The target is dUTP diphosphatase from Florenciella sp. virus SA2.

Target sequence: MAYLVHRETVTTDYTLYLSVQNCSADLQGLYRANSLKHNESIINDHFPDSGFDVFVPKEQMMIPGQVNKVDLFIKCEMVHHVNSENIPNGFCLYPRSSISKTKFRLANNVGIIDSGYRGNLGAMFDVVYSSDEVKCEKHQRLVQICVPTLAPFKVVIVDSDSELSTTRRGSGGFGSTGSGGMNN

Starting minibinder: GKKLKLKAVYIGFYPGSGKERNNTLELIEFEAPSLEEFKEELKKEVKKYIKDEKDLKKAFKKVDELSENNPLIQITANGNSMQVLLEVEE

Predicted complex (target, then binder):
Amino acid sequence: MAYLVHRETVTTDYTLYLSVQNCSADLQGLYRANSLKHNESIINDHFPDSGFDVFVPKEQMMIPGQVNKVDLFIKCEMVHHVNSENIPNGFCLYPRSSISKTKFRLANNVGIIDSGYRGNLGAMFDVVYSSDEVKCEKHQRLVQICVPTLAPFKVVIVDSDSELSTTRRGSGGFGSTGSGGMNN
Amino acid sequence: GKKLKLKAVYIGFYPGSGKERNNTLELIEFEAPSLEEFKEELKKEVKKYIKDEKDLKKAFKKVDELSENNPLIQITANGNSMQVLLEVEE
């Protein structure tokens, strides 16, 4: 009665492990849907996209003349699968090409996220072409996660923050600076 | 009559490792004439990878939540996941 139409298995050299535990329920739903679409495209598309889009979690007024930090409410670990080992890898937070249609510019050009960072991701923006505050909309997609080589990666949404691997530093080191220090 | 075509996208339950992360991504698509038959087939797939009875009962409960109004679920065990999308085609 039920029958198999298609079964295909591929490997990827990288996996992004993503915690959305601190996101609203509707945003968690968006990430689950987008991760599935992203993963399906790795198998089905000849030329899959290099990045995984990140959503602005809540509306925020952005102020010209200063750097505006947007907390993205997600935590991540990029893993490089090499020679039967799973090695934490650094990764990049890039602007999406569509950012050019907005008044926002990524202040540090690229966010470099070290392999041991387990805090919330954040993005730093300048405001251009306005002397007034500009609304950054809830769920706006301004940035994307990529591996440095732009290689494909699968996305796995974990049950909670605790499913991400721990780092060598103590609870106070990266934790106390990770909320503001290892972004970007 | 009207045929229903149902799809599942599957990512990465593998026997023997809740702690072992892996490089594998698998897509599985089924067609079934009804949601009930789709759920039965999906439960067979889940049983291949989840052996602990408590985890299996939780997973089956997740499968039973599939509907046209709740078409996307995630089943997790030991840090790995299976994403399932129900698509209905005429």

Every structure here, and every gain, loss or tie, is computed rather than measured.

Problem: Does the I11T+Q83M variant hold onto the target as well as the starting binder?

Solution: Yes, and it is predicted to do better, becoming the running best. M83 gives up glutamine's hydrogen bonds and lies against target R32 and L36, while binder position 11 shifts from target N39 to V156. Extra nonpolar contact may help, though neither substitution is tested alone.

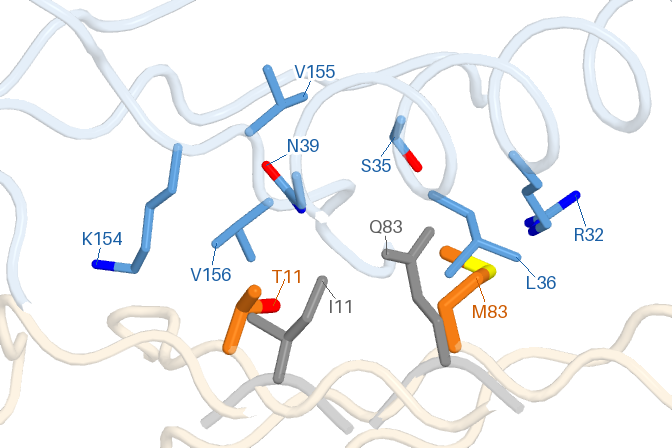
Q83M and I11T, with old side chains gray, new ones orange, and target residues including R32, L36, N39 and V156 blue. Each close-up shows one of several predicted models, with close polar atoms joined by dashes; some don't hold up in repeat predictions, and the text doesn't count them.

Problem: Is G12Q+Q74E harmful or helpful to the complex?

Solution: Harmful, by prediction, so it is dropped. Q74 hydrogen-bonds to target R32 and the I157 backbone. Glutamate makes a salt bridge with R32 but loses the backbone bond, plausibly because it lacks glutamine's donor. In the binder's loop, Q12 finds no lasting partner and F13 leaves the target.

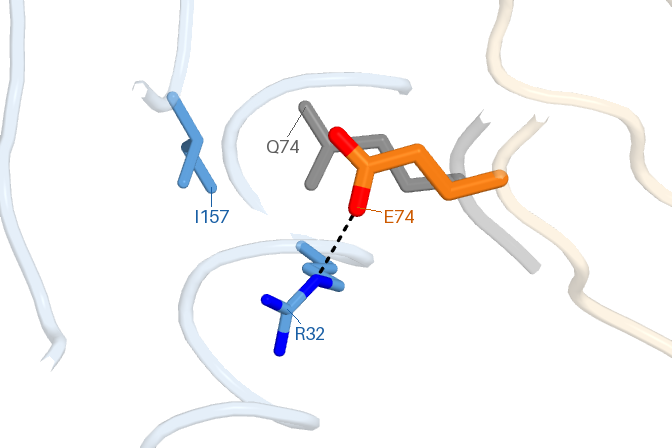
Q74E beside target R32 and I157.

Problem: Is G16P+G18L bad news for binding?

Solution: No, predicted binding rises, and both substitutions stay. L18 reaches target P88 and S165, and its backbone bonds to N86. Binder Y14 takes over from F13 against target Y17 and V156, also meeting V158. P16 stays off the target, though replacing glycines may steady this loop.

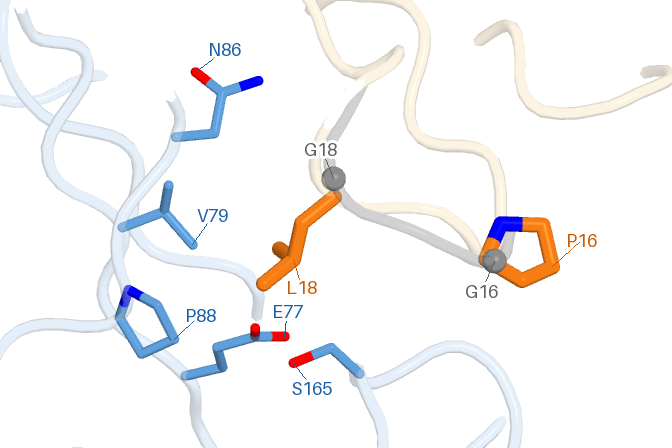
G18L and G16P with target N86, P88 and S165.

Problem: Does E26D+E31A hold on as well as the running best?

Solution: No, it is predicted to hold less well and is discarded. Both positions sit on the binder's second strand, which pairs with a target strand. The shorter D26 loses the salt bridge to target R7. A31 keeps its backbone pairing but loses a side-chain bond to target Y3 and contact with V5.

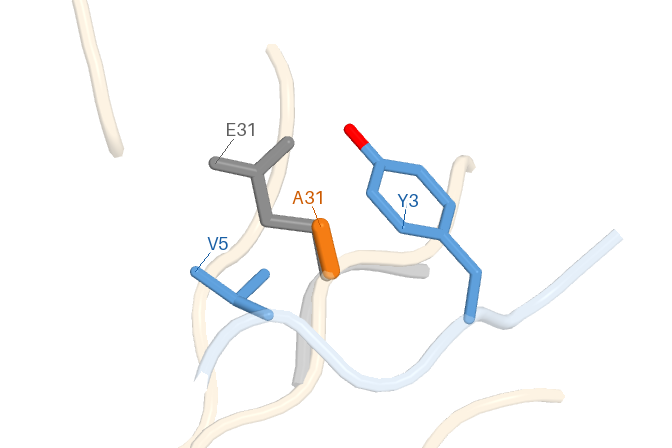
E31A beside target Y3 and V5.

Problem: Does T11V+E37D help or harm the complex?

Solution: Neither; the prediction is roughly neutral, and the running best stands. Binder V11 keeps the loop's backbone bond to target K154 and adds contact with V156. In the first helix, D37 meets target M1 just as glutamate does.

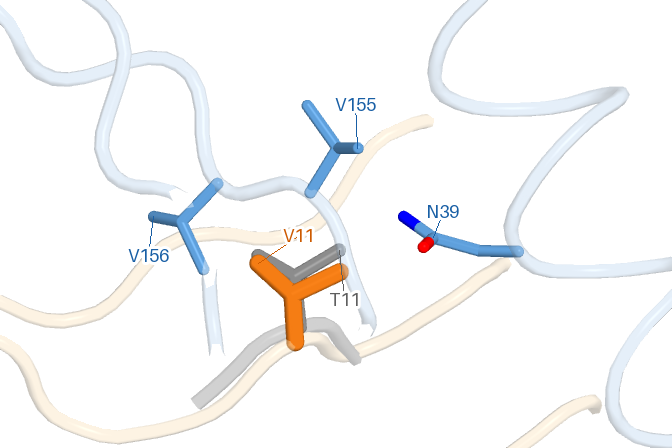
T11V near target N39, V155 and V156.

Problem: Does L25S+P33M spell trouble for binding?

Solution: Yes, predicted binding suffers, and the pair is rejected. L25, on the second strand, nestles among target V10, N39, I42, I43 and K154. Serine keeps only the backbone pairing, probably leaving this largely greasy pocket unfilled. M33 also loses proline's contact with target M1.

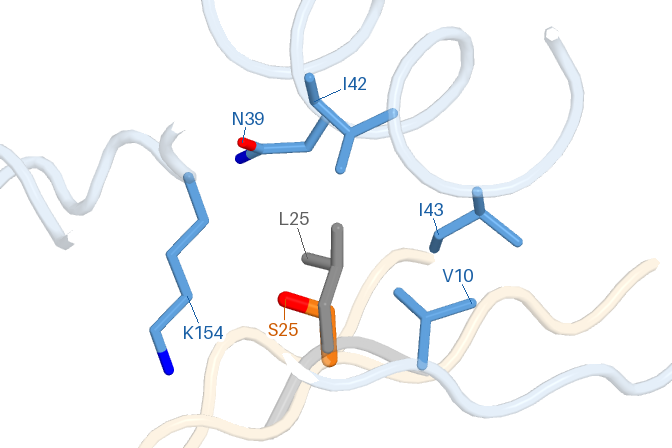
L25S among target V10, N39, I42, I43 and K154.

Problem: With L27I+E45A, does the binder hold on as before?

Solution: Yes, about as well in the prediction, so nothing is adopted. I27 preserves the strand pairing with target E8 and the contact with I43. A45 removes a salt bridge from the first helix to target R7, suggesting that this bridge is dispensable.

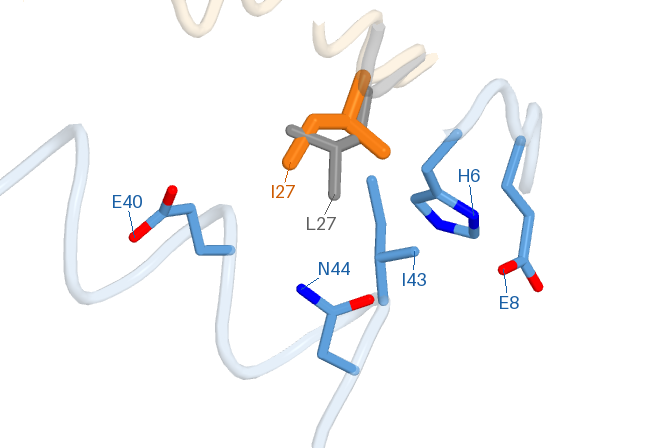
L27I near target H6, E8, E40 and I43.

Problem: Is K7H+R21Y+M83E helpful or harmful?

Solution: Very harmful to the modelled complex, and all are dropped. H7 loses the first strand's salt bridge to target E40, and Y21 loses the loop's bridge to target E77. E83 puts a charge beside the target's nonpolar L36. Any of these could contribute.

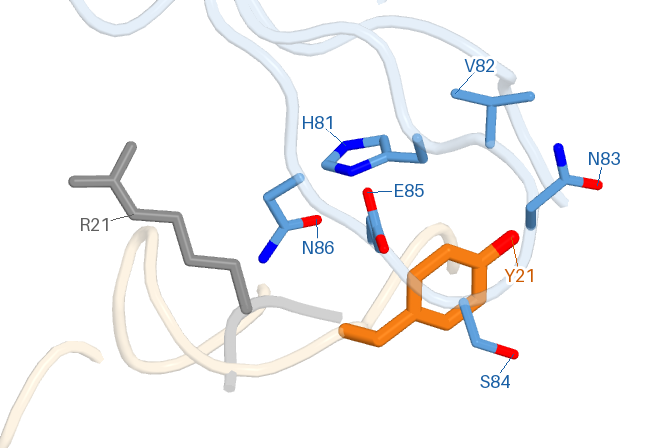
R21Y near target H81, V82, S84 and E85, with the old binder laid onto the new pose.

Problem: Is N22S+E41I+F60Y bad news at the interface?

Solution: No, predicted binding improves, making this the running best. S22 keeps the loop's backbone bond to target K154, I41 in the first helix still touches target A2, and Y60 in the second helix has no lasting target contact. The contacts do not explain this gain.

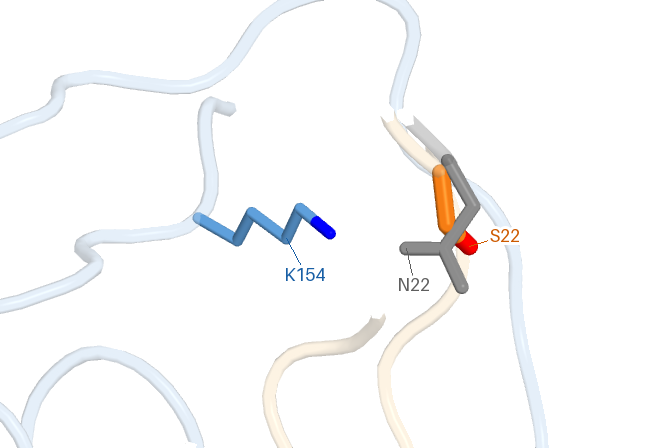
N22S beside target K154.

Problem: Does K19T+L85G grip the target as well as the running best?

Solution: No, its predicted grip is weaker, so it is set aside. T19 loses a backbone bond to target N86, and neighbouring binder L18 stops resting against that residue. Position 85 only grazes target L36 either way, though glycine might destabilize the binder's fourth strand.

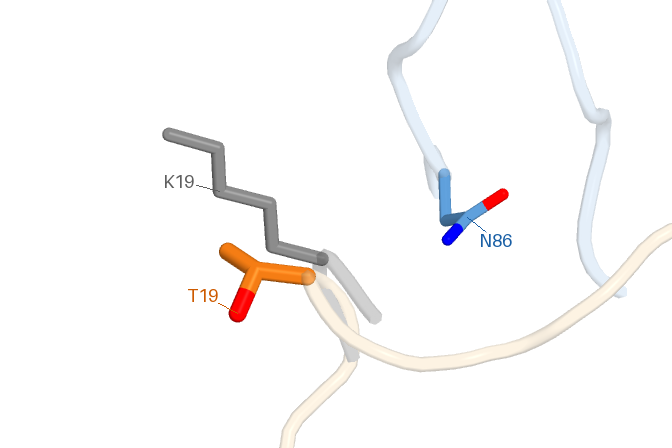
K19T beside target N86.

Problem: Does R21Y+P33A harm the complex or help it?

Solution: The predicted harm is large, and neither is kept. R21 lies against target Y17, bridges to E77 and bonds to the E163 backbone. Tyrosine abandons these for target H81, S84 and N86. A33 also loses target M1, but the earlier round containing R21Y points toward arginine's charge and reach as the likelier loss.

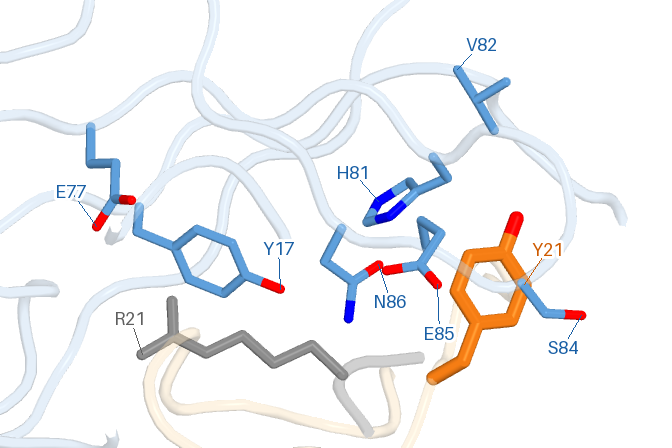
R21Y with target Y17, E77, H81, S84 and N86.

Problem: Is L27I+F30Y a setback for binding?

Solution: No, predicted binding is about level, and the running best stays. I27 again preserves the strand pairing. Farther along, Y30 adds contact with target Y3 and a hydrogen bond to R7, but binder E26 and Y14 lose hydrogen bonds, perhaps offsetting the additions.

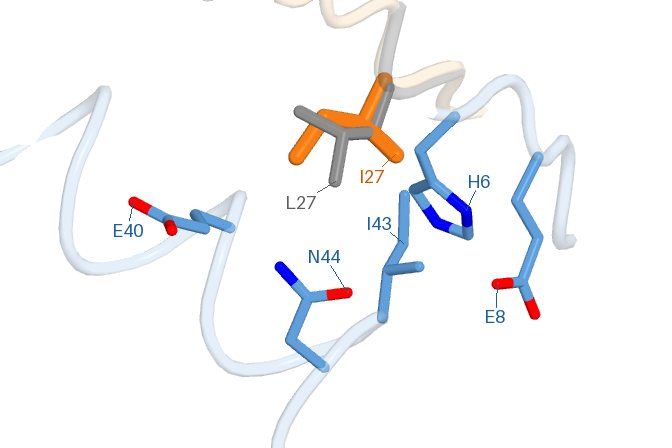
L27I with target H6, E8, E40 and I43.

Problem: Does the K19S+E20K+P33D variant still hold on as well?

Solution: Yes, roughly as well by prediction, and it is not adopted. S19 loses the backbone bond to target N86, while D33 gains hydrogen bonds to the backbone of target M1. Position 20 only brushes N86, which may be why reversing its charge is tolerated.

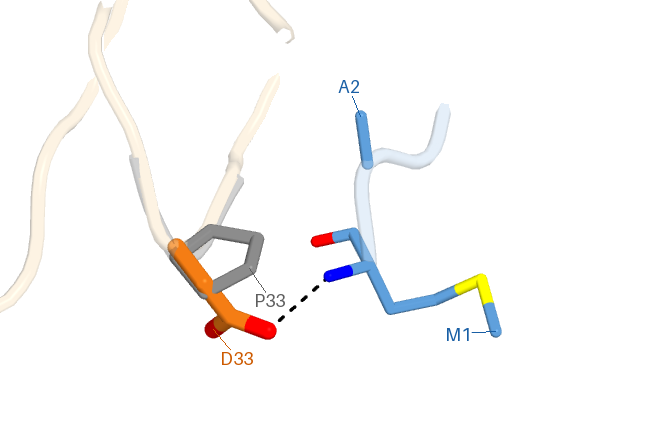
P33D beside target M1 and A2.

Problem: Is L18F+R21E+L25V harmful or helpful?

Solution: Strongly harmful in the prediction, so it is discarded. F18 and E21 both lose their hold on the target, and glutamate is plausibly repelled by target E77. The smaller V25 no longer reaches target I42. This round cannot separate their effects.

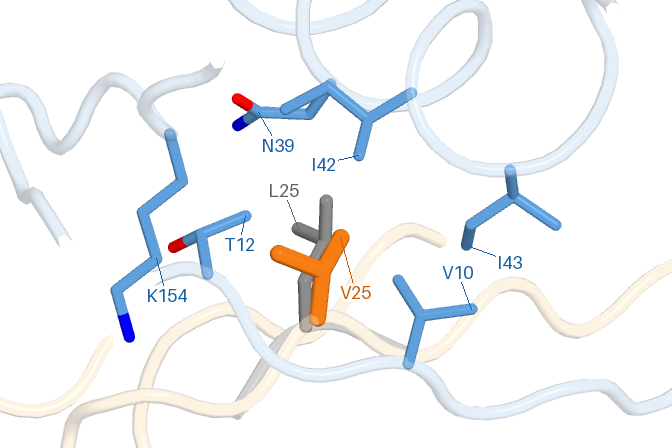
L25V among target V10, N39, I42, I43 and K154.

Problem: Is E20D+S22H bad news for binding?

Solution: Yes, predicted binding falls sharply, and both are rejected. D20 loses a faint contact with target N86. H22 gains contacts with target H81 and N86, but binder Y14, K19 and T24 lose hydrogen bonds. The bulkier ring may be pushing the loop out of position.

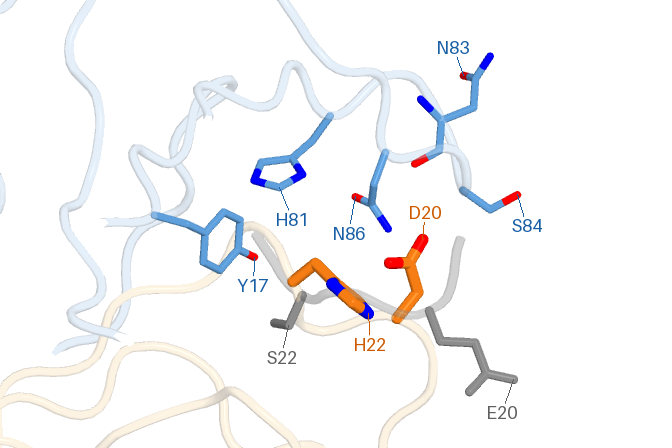
S22H and E20D near target H81, S84 and N86.

Problem: Does T24S+P33D hold the target as well as before?

Solution: Yes, the predicted hold is similar, leaving the running best in place. S24 keeps the second strand's backbone bond to target K154, which apparently does not need threonine's methyl group. D33 again bonds to the backbone of target M1, while binder E26 loses its bond to target T9.

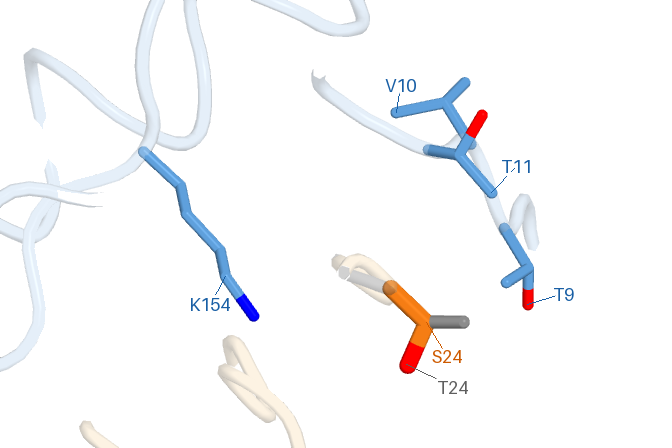
T24S near target T9, V10, T11 and K154.

The best design overall carries I11T+G16P+G18L+N22S+E41I+F60Y+Q83M and is predicted to bind far better than the start.

Final sequence: GKKLKLKAVYTGFYPPSLKERSNTLELIEFEAPSLEEFKEILKKEVKKYIKDEKDLKKAYKKVDELSENNPLIQITANGNSMMVLLEVEE

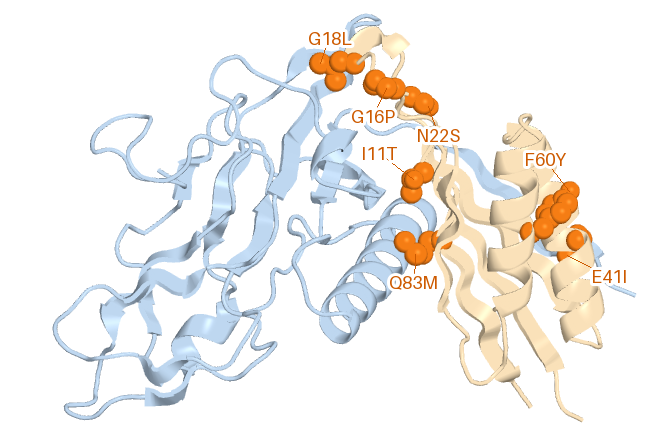
The whole final complex, with the target pale blue, the binder pale orange and side chains that differ from the start as orange spheres.

The predictions favor a binder strand, roughly positions 23 to 31, paired backbone to backbone with the target's N-terminal stretch. Along it they prefer leucine at 25 for the pocket around target I42 and I43, accept leucine or isoleucine at 27, and lean toward long glutamates at 26 and 31. In the preceding loop, they favor arginine at 21 facing target E77, leucine at 18 against target P88, and a small residue at 22. Near target R32, they favor a hydrogen-bond donor at binder position 74 and nonpolar methionine at 83.

Because the substitutions come in groups, each preference is an inference. The predictions argue most strongly against replacing binder R21 or crowding position 22, and also against shrinking L25 or placing acids at 74 and 83.